# Side-chain changes in a minibinder against a Prevotella periplasmic heavy metal sensor

The binder covered a largely helical surface of the periplasmic heavy metal sensor from Prevotella, where aromatic and aliphatic side chains lay among numerous arginines and lysines. The starting design was an 81-residue minibinder with three helices.

Target sequence: MLKRNTFIILMLLICTFSGFAQRHFNPELFKIQLHKYILEKVQLSNQEKIAFFPIYDQMLNKRRGIFMQLRAIYHTKPVSEQQAKALIAKSDKLEIELKHIEKTYHQQLLRVISARKLCYILKAERHFHRMILKKIAEK

Starting binder sequence: SAKEEVELAFYAFANFASSLVDKDDEEDIALFKMAPQFSDLFKYYFSNPNYTEEEAEEILEKHRKLYEEVEKRAEAARKAK

Folding the sequences together gives this model.
């Protein structure tokens, strides 16, 4: 039941992108589906929901900014050894910054939910991304 | 479109690859171990931003085959326990 409902939601997301006739995925729709998945997997009180998601979404926005910069590096083909070294250094700096963002926001989230709940939410987040990769691979 | 699905797969993969592996989930472990193959797939095609919808279909087919291997390794690991 829950797996079938999750599949339907993912299929609607894919169909929505196709019907919108745009190349770029919609980050707002992705976020809505992620929120729903977290709520299906982890029990949060109404007070916890109100406090958690605004902070969590700020973290997602900052993470997305870093991923966009990393994507730009993937579009860059180095034409020299020096440029290749610079791309590696920039990629490494962005990866470090990504972890710093996560650490900063995890500390803020721990003020509004228990550490055990945050661990469960982070696990659910990872499973959500893997589920998307699996669904894209399925016919 | 196929290009939109490639972009969604890349975004989901990037988020997966940046997070901690779930050591209690054999599919997670298998996907983590195969992350270099997925990374190579996405790097190659994203370095060519003008790839066609036909090329996107090729990327999705390779993604499907890679994920089938993930599932095969995960099942083999479960049976070995």

All structures and binding outcomes described here were computed, and none was measured. Each variant was made from the current lead, meaning the best design up to that point, and compared with it. All changes were in the binder.

## N48Q

Binder N48, in the loop after helix 2, had no persistent contact with the target. Lengthening it to glutamine left predicted binding essentially unchanged, and the starting design remained the current lead. Q48 found no stable partner either, which probably explains the tolerance, although nearby binder F46 picked up a contact with target R71.

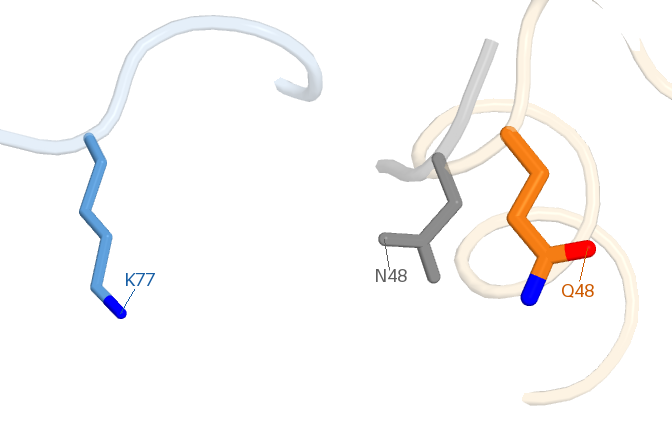
N48Q with target K77, showing the old side chain in gray, the new one in orange and the target residue in blue. Dashes in these pictures mark polar contacts in a single prediction; the text counts only contacts that most of the models share.

## L8K/L20P

In helix 1, binder L8 lay against target F25, F30, I132 and I136, while L20, in the following loop, made a backbone hydrogen bond to target R126. The pair of changes improved predicted binding, and this variant became the current lead.

K8 and P20 kept the same partners. Elsewhere, binder E7, A12 and D28 gained packing against target F25, F30 and R130, respectively. The methylene chain of lysine can substitute for leucine on a hydrophobic surface, and proline may have stiffened the loop, but neither change was tested alone.

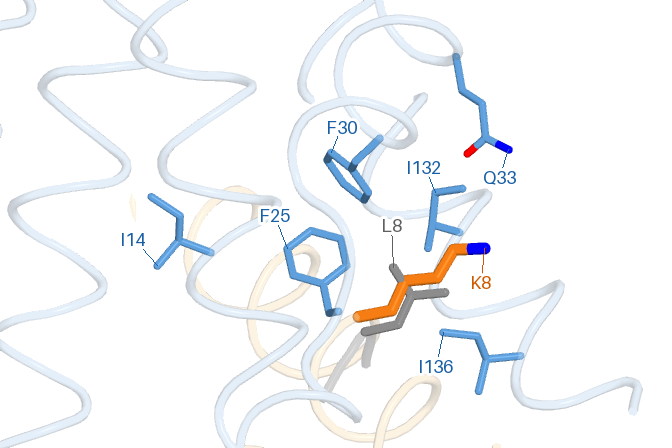
L8K among target I14, F25, F30, Q33, I132 and I136.

## E71Q

Binder E71, in helix 3, formed a salt bridge with target K134 but also sat near the like charge of target E138. With glutamine there, the modelled interaction was about as strong as before, and the change was not kept. Q71 only grazed K134, and binder A12 lost contact with target F30. Removing an attraction and a repulsion together may have had little net effect.

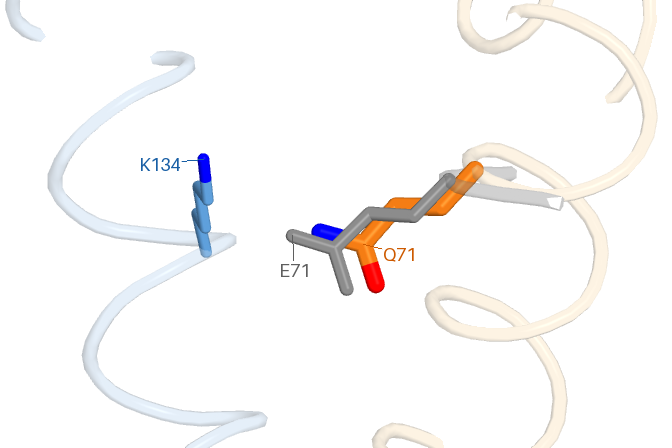
E71Q beside target K134.

## E27Q

In helix 2, binder E27 rested against target R130 and formed salt bridges with it and target K134. The predicted effect of the amide replacement was roughly neutral, so the current lead stood. Q27 still lay against R130 without either salt bridge. The charge may have been dispensable because binder D25 and D28 offered other acidic groups nearby.

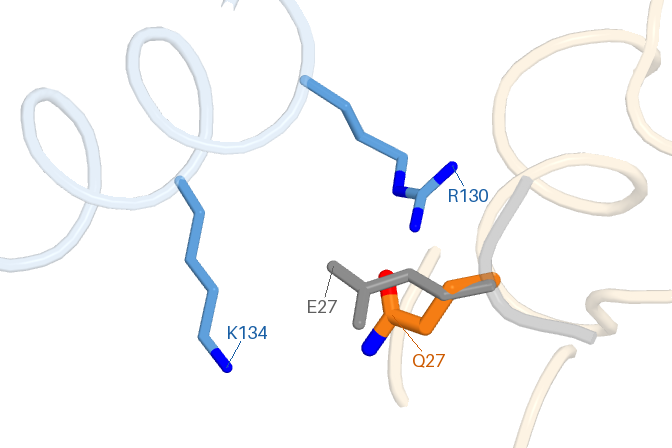
E27Q with target R130 and K134.

## K8I/F32L

Binder K8 spanned target F25, F30, I132 and I136, whereas F32 in helix 2 only brushed target R126. This variant was a much poorer predicted binder and was set aside.

I8 reached only I136, and L32 remained marginal. Binder E7, Y11 and A12 also lost their packing against target F25, R64 and F30, respectively. A β-branched side chain may be unable to cross this patch as leucine and lysine did, although F32L could also have disturbed the binder's own packing.

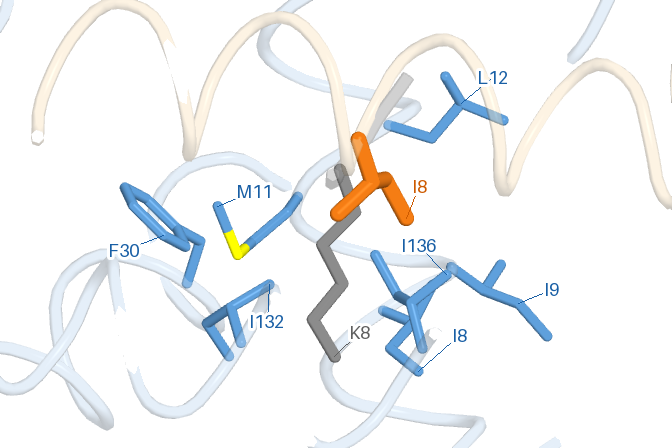
Binder change K8I with target I8, I9, M11, L12, F30, I132 and I136.

## E7W/Y11S

Binder E7 hydrogen-bonded to target H24, touched target F25 and paired with target R71. One helical turn along, Y11 nestled among target F25, F30, R64 and F67. Replacing both reduced predicted binding, and neither change was retained.

W7 leaned on R71 without the charge pair, and S11 made no lasting contact. Binder K8 and A12 came away from target F30, and binder A14 from target F67. Loss of the tyrosine ring plausibly loosened the hydrophobic cluster, but its effect could not be separated from that of E7W.

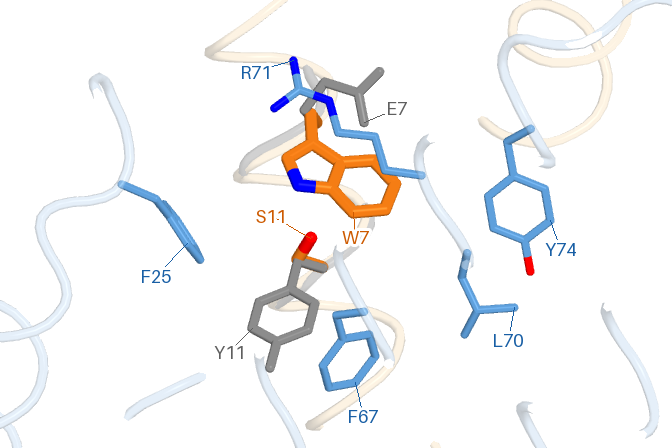
E7W/Y11S, with the old binder overlaid on the new pose, near target F25, F67, L70, R71 and Y74.

## A12V

The methyl group of binder A12, in helix 1, was surrounded by target F30, H129, I132 and L133. The modelled interaction got weaker with valine, so alanine stayed. V12 touched the same residues, and the contacts alone did not explain the decline. Crowding in a snug site, or the lower helix propensity of valine, may have been responsible.

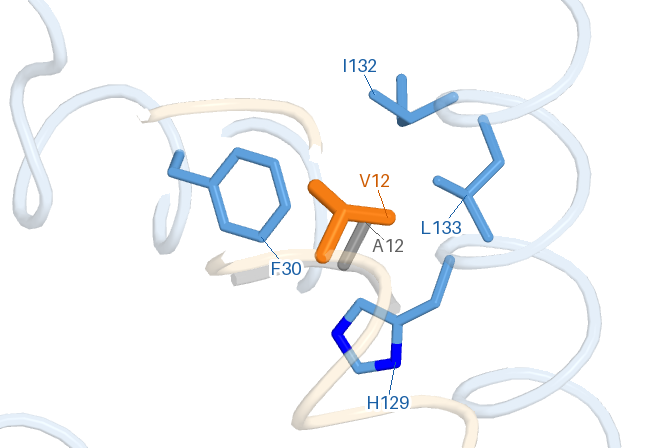
A12V with target F30, H129, I132 and L133.

## E7D/I29A

Binder E7 engaged target H24, F25 and R71, while I29 in helix 2 had no consistent target partner. Predicted binding was about the same after both were shortened, and the current lead was retained.

D7 preserved the F25 contact and the R71 salt bridge but not the H24 hydrogen bond, and A29 stayed off the interface. Binder A12 and D28 lost packing against target F30 and R130, respectively. These lost interactions seemed to matter little here.

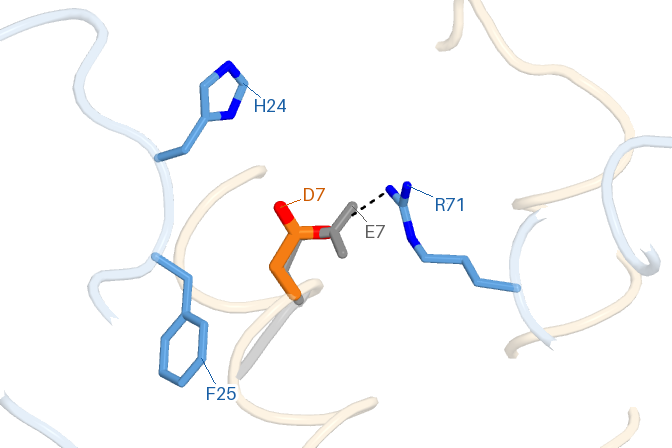
E7D near target H24, F25 and R71.

## D22Q/D28Y

Binder D22, in the first loop, formed a salt bridge with target K123. D28, in helix 2, lay against target R126 and R130 and formed salt bridges with both. The predicted effect of the two changes was strongly negative, and they were dropped.

Q22 only skimmed R126, and Y28 rested on it with no charge pairing. Binder S19 gained packing on R126, but binder F16 lost both its packing and its backbone hydrogen bond there. A salt bridge from binder E5 to target K139 also disappeared. The aspartates probably helped to neutralize and position this basic patch.

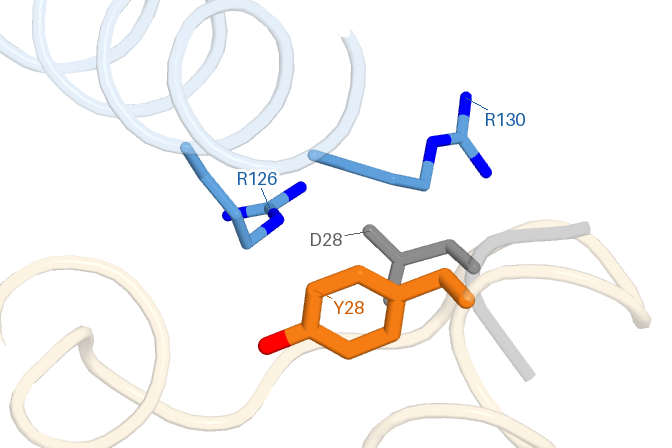
D28Y with target R126 and R130.

## A14M

Binder A14, in helix 1, touched target F67. The methionine variant was expected to be a stronger binder and became the current lead. M14 had the same partner, while binder A12 lost contact with target F30, so no new partner accounted for the gain. The longer, flexible side chain may have covered the aromatic ring of F67 more fully.

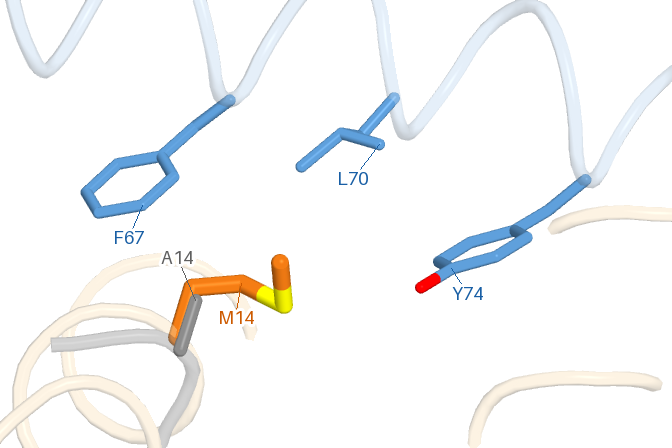
A14M alongside target F67, L70 and Y74.

## A12W/D22T

In the current lead, binder A12 sat against target H129, I132 and L133, and D22 made a salt bridge to target K123 and a hydrogen bond to target H127. Predicted binding was greatly reduced by the double change, which was discarded.

W12 additionally reached target F25, F30 and F128, but binder K8 lost target I132 and I136, and binder Y11 lost F30. T22 made only glancing contact with target K123 and R126. The indole probably displaced its neighbours, consistent with A12V, and the missing aspartate may have added to the cost.

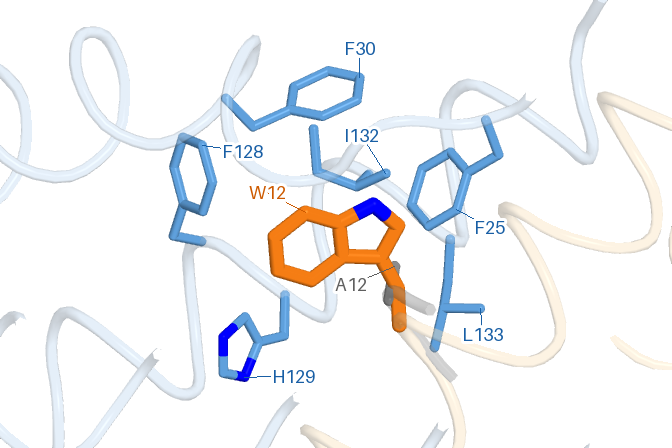
A12W among target F25, F30, F128, H129, I132 and L133.

## Y11I/F16L

Binder Y11 contacted target F25, F30, R64 and F67. F16, also in helix 1, lay along target R126 and R130 and made a backbone hydrogen bond to R126. The aliphatic replacements gave a poorer predicted binder and were not carried forward.

I11 kept F25 and F30 and added target M68, but lost R64 and F67. L16 retained the earlier contacts and added target H129 and L133, while binder M14 reached target L70. The new contacts apparently did not compensate for the loss of one or both aromatic rings.

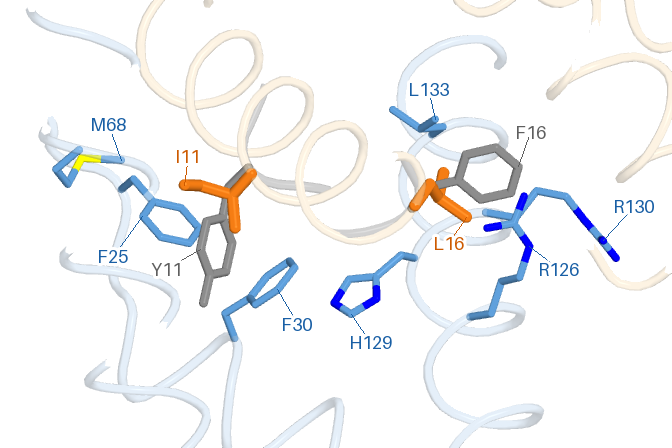
Y11I/F16L with target F25, F30, M68, R126, H129, R130 and L133.

## F16H/D28P

Binder F16 and D28 both lay against target R126 and R130, with D28 supplying salt bridges. With histidine and proline in their places, the modelled interaction became much weaker, and the current lead stood.

H16 and P28 touched only R130. Binder S19 lost its hydrogen bonds to R126, and binder E27 its salt bridge to R130. Proline removed a negative charge and may have distorted helix 2, which could explain the release of R126, though histidine may have contributed.

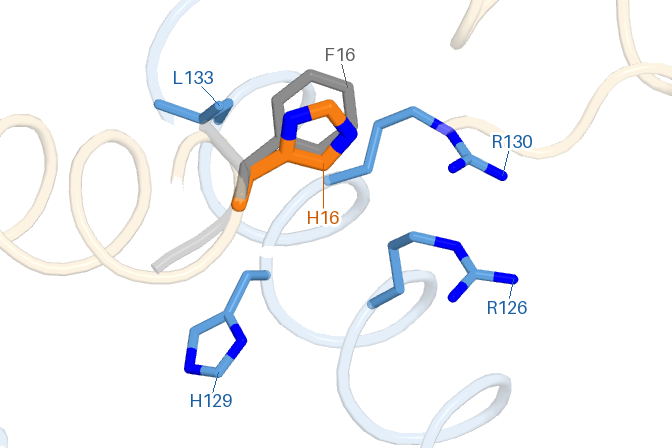
F16H with target R126, H129, R130 and L133.

## N15S/V21D

Binder N15, in helix 1, hydrogen-bonded to target R63 and touched target F67 and H129. Loop residue V21 scarcely reached target R126. The predicted effect was negative, and the pair was not kept.

S15 retained only H129, and D21 formed no salt bridge with R126. Serine was probably too short to span the site as asparagine did, although a cost from V21D could not be excluded.

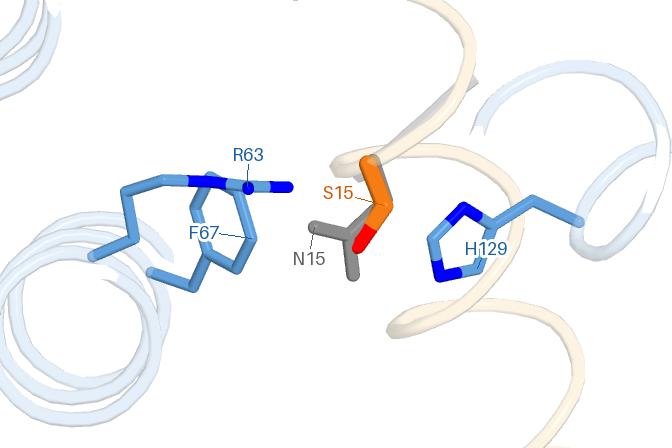
N15S near target R63, F67 and H129.

## A9V/F16H

Binder A9, in helix 1, touched target I136, and F16 lay against target R126 and R130. This variant was expected to be a weaker binder and was set aside.

V9 and H16 kept those contacts, but binder K8 lost target I132 and binder F13 lost target L133. Valine may have nudged the helix, or histidine may have suited the basic surroundings less well. The decline was smaller than with F16H/D28P, suggesting that D28P had contributed to that larger loss.

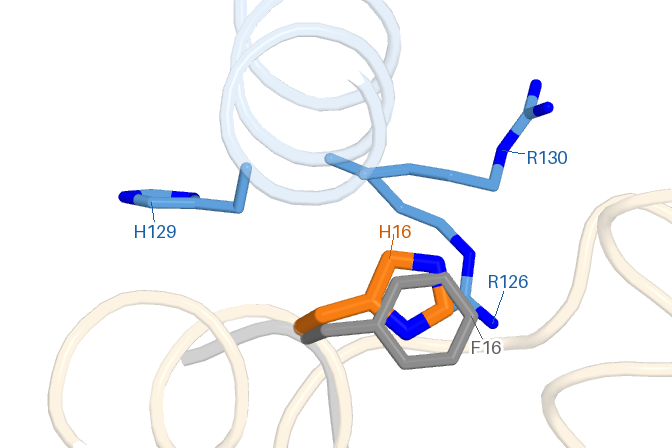
F16H beside target R126, H129 and R130.

## S18W/D28E

Binder S18, at the end of helix 1, made a backbone hydrogen bond to target K99, and D28 bridged target R126 and R130. Predicted binding was sharply reduced, and neither change was adopted.

W18 exchanged the hydrogen bond for contacts with target F67, L70, E95 and L98. E28 kept both salt bridges but no longer packed against R126, from which binder F16 also detached. Binder E7 gained packing on target H24 and lost its salt bridge to target R71. Preserving the charge was thus insufficient in this variant, and either larger side chain could have shifted the fit.

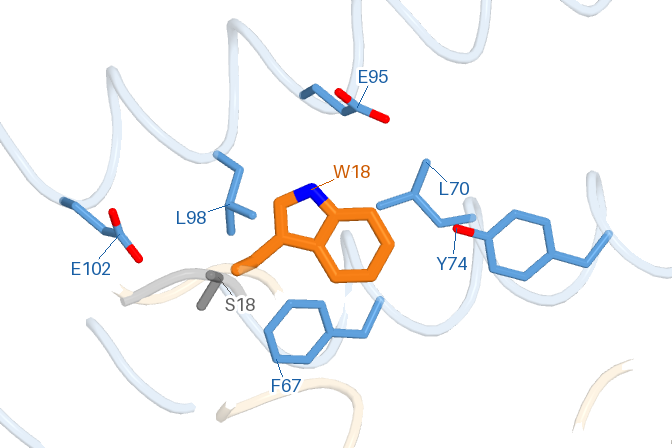
S18W with target F67, L70, Y74, E95, L98 and E102.

## F46L/I59L

Binder F46, in helix 2, rested on target Y74 and made a backbone hydrogen bond to target H75. I59, in helix 3, had no regular target contact. The double leucine variant was a better predicted binder and became the current lead.

L46 kept the hydrogen bond and settled against target R71, while binder S47 met Y74 and binder M14 reached target L70. L59 remained off the interface. The smaller residue at 46 may have let this edge seat more closely, but I59L could have helped through the binder's fold.

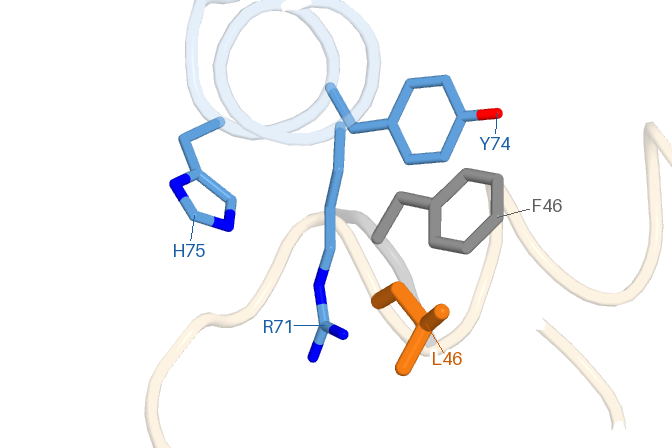
F46L with target R71, Y74 and H75.

## L8K/A14M/L20P/F46L/I59L and the target's preferences

The best design overall combined these five changes. It was a far better predicted binder than the starting design, and its interface was modelled with confidence.

Final binder sequence: SAKEEVEKAFYAFMNFASSPVDKDDEEDIALFKMAPQFSDLFKYYLSNPNYTEEEAEELLEKHRKLYEEVEKRAEAARKAK

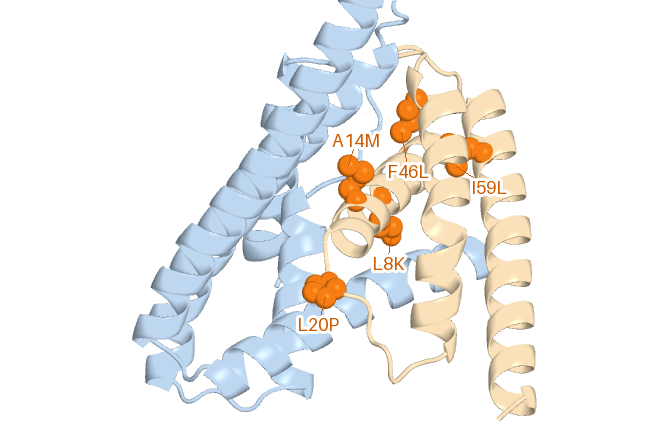
The whole final complex, with the target in pale blue, the binder in pale orange and side chains that differ from the start as orange spheres.

The predictions favored a helix 1 closely fitted to target F25, F30, F67, I132, L133 and I136. On the binder, this meant a side chain with reach and no β-branch at 8, tyrosine at 11, a small alanine at 12, methionine at 14 and a hydrogen-bonding asparagine at 15. Of these, only the preferences at 12 and 14 were isolated by single changes.

Opposite the basic patch of target K123, R126 and R130, the predictions favored short acidic side chains at binder 22 and 28, with phenylalanine at 16. Proline at 20 and leucines at 46 and 59 were favored as parts of paired changes. The charges at binder 27 and 71 were individually dispensable, and either acid served at 7.

The changes to avoid, according to the predictions, were added bulk at binder 12, and possibly at 9 or 18, removal of the ring at 11, and replacement of the aspartates at 22 and 28. Every variant that altered either aspartate, always alongside a second change, was expected to be a much weaker binder.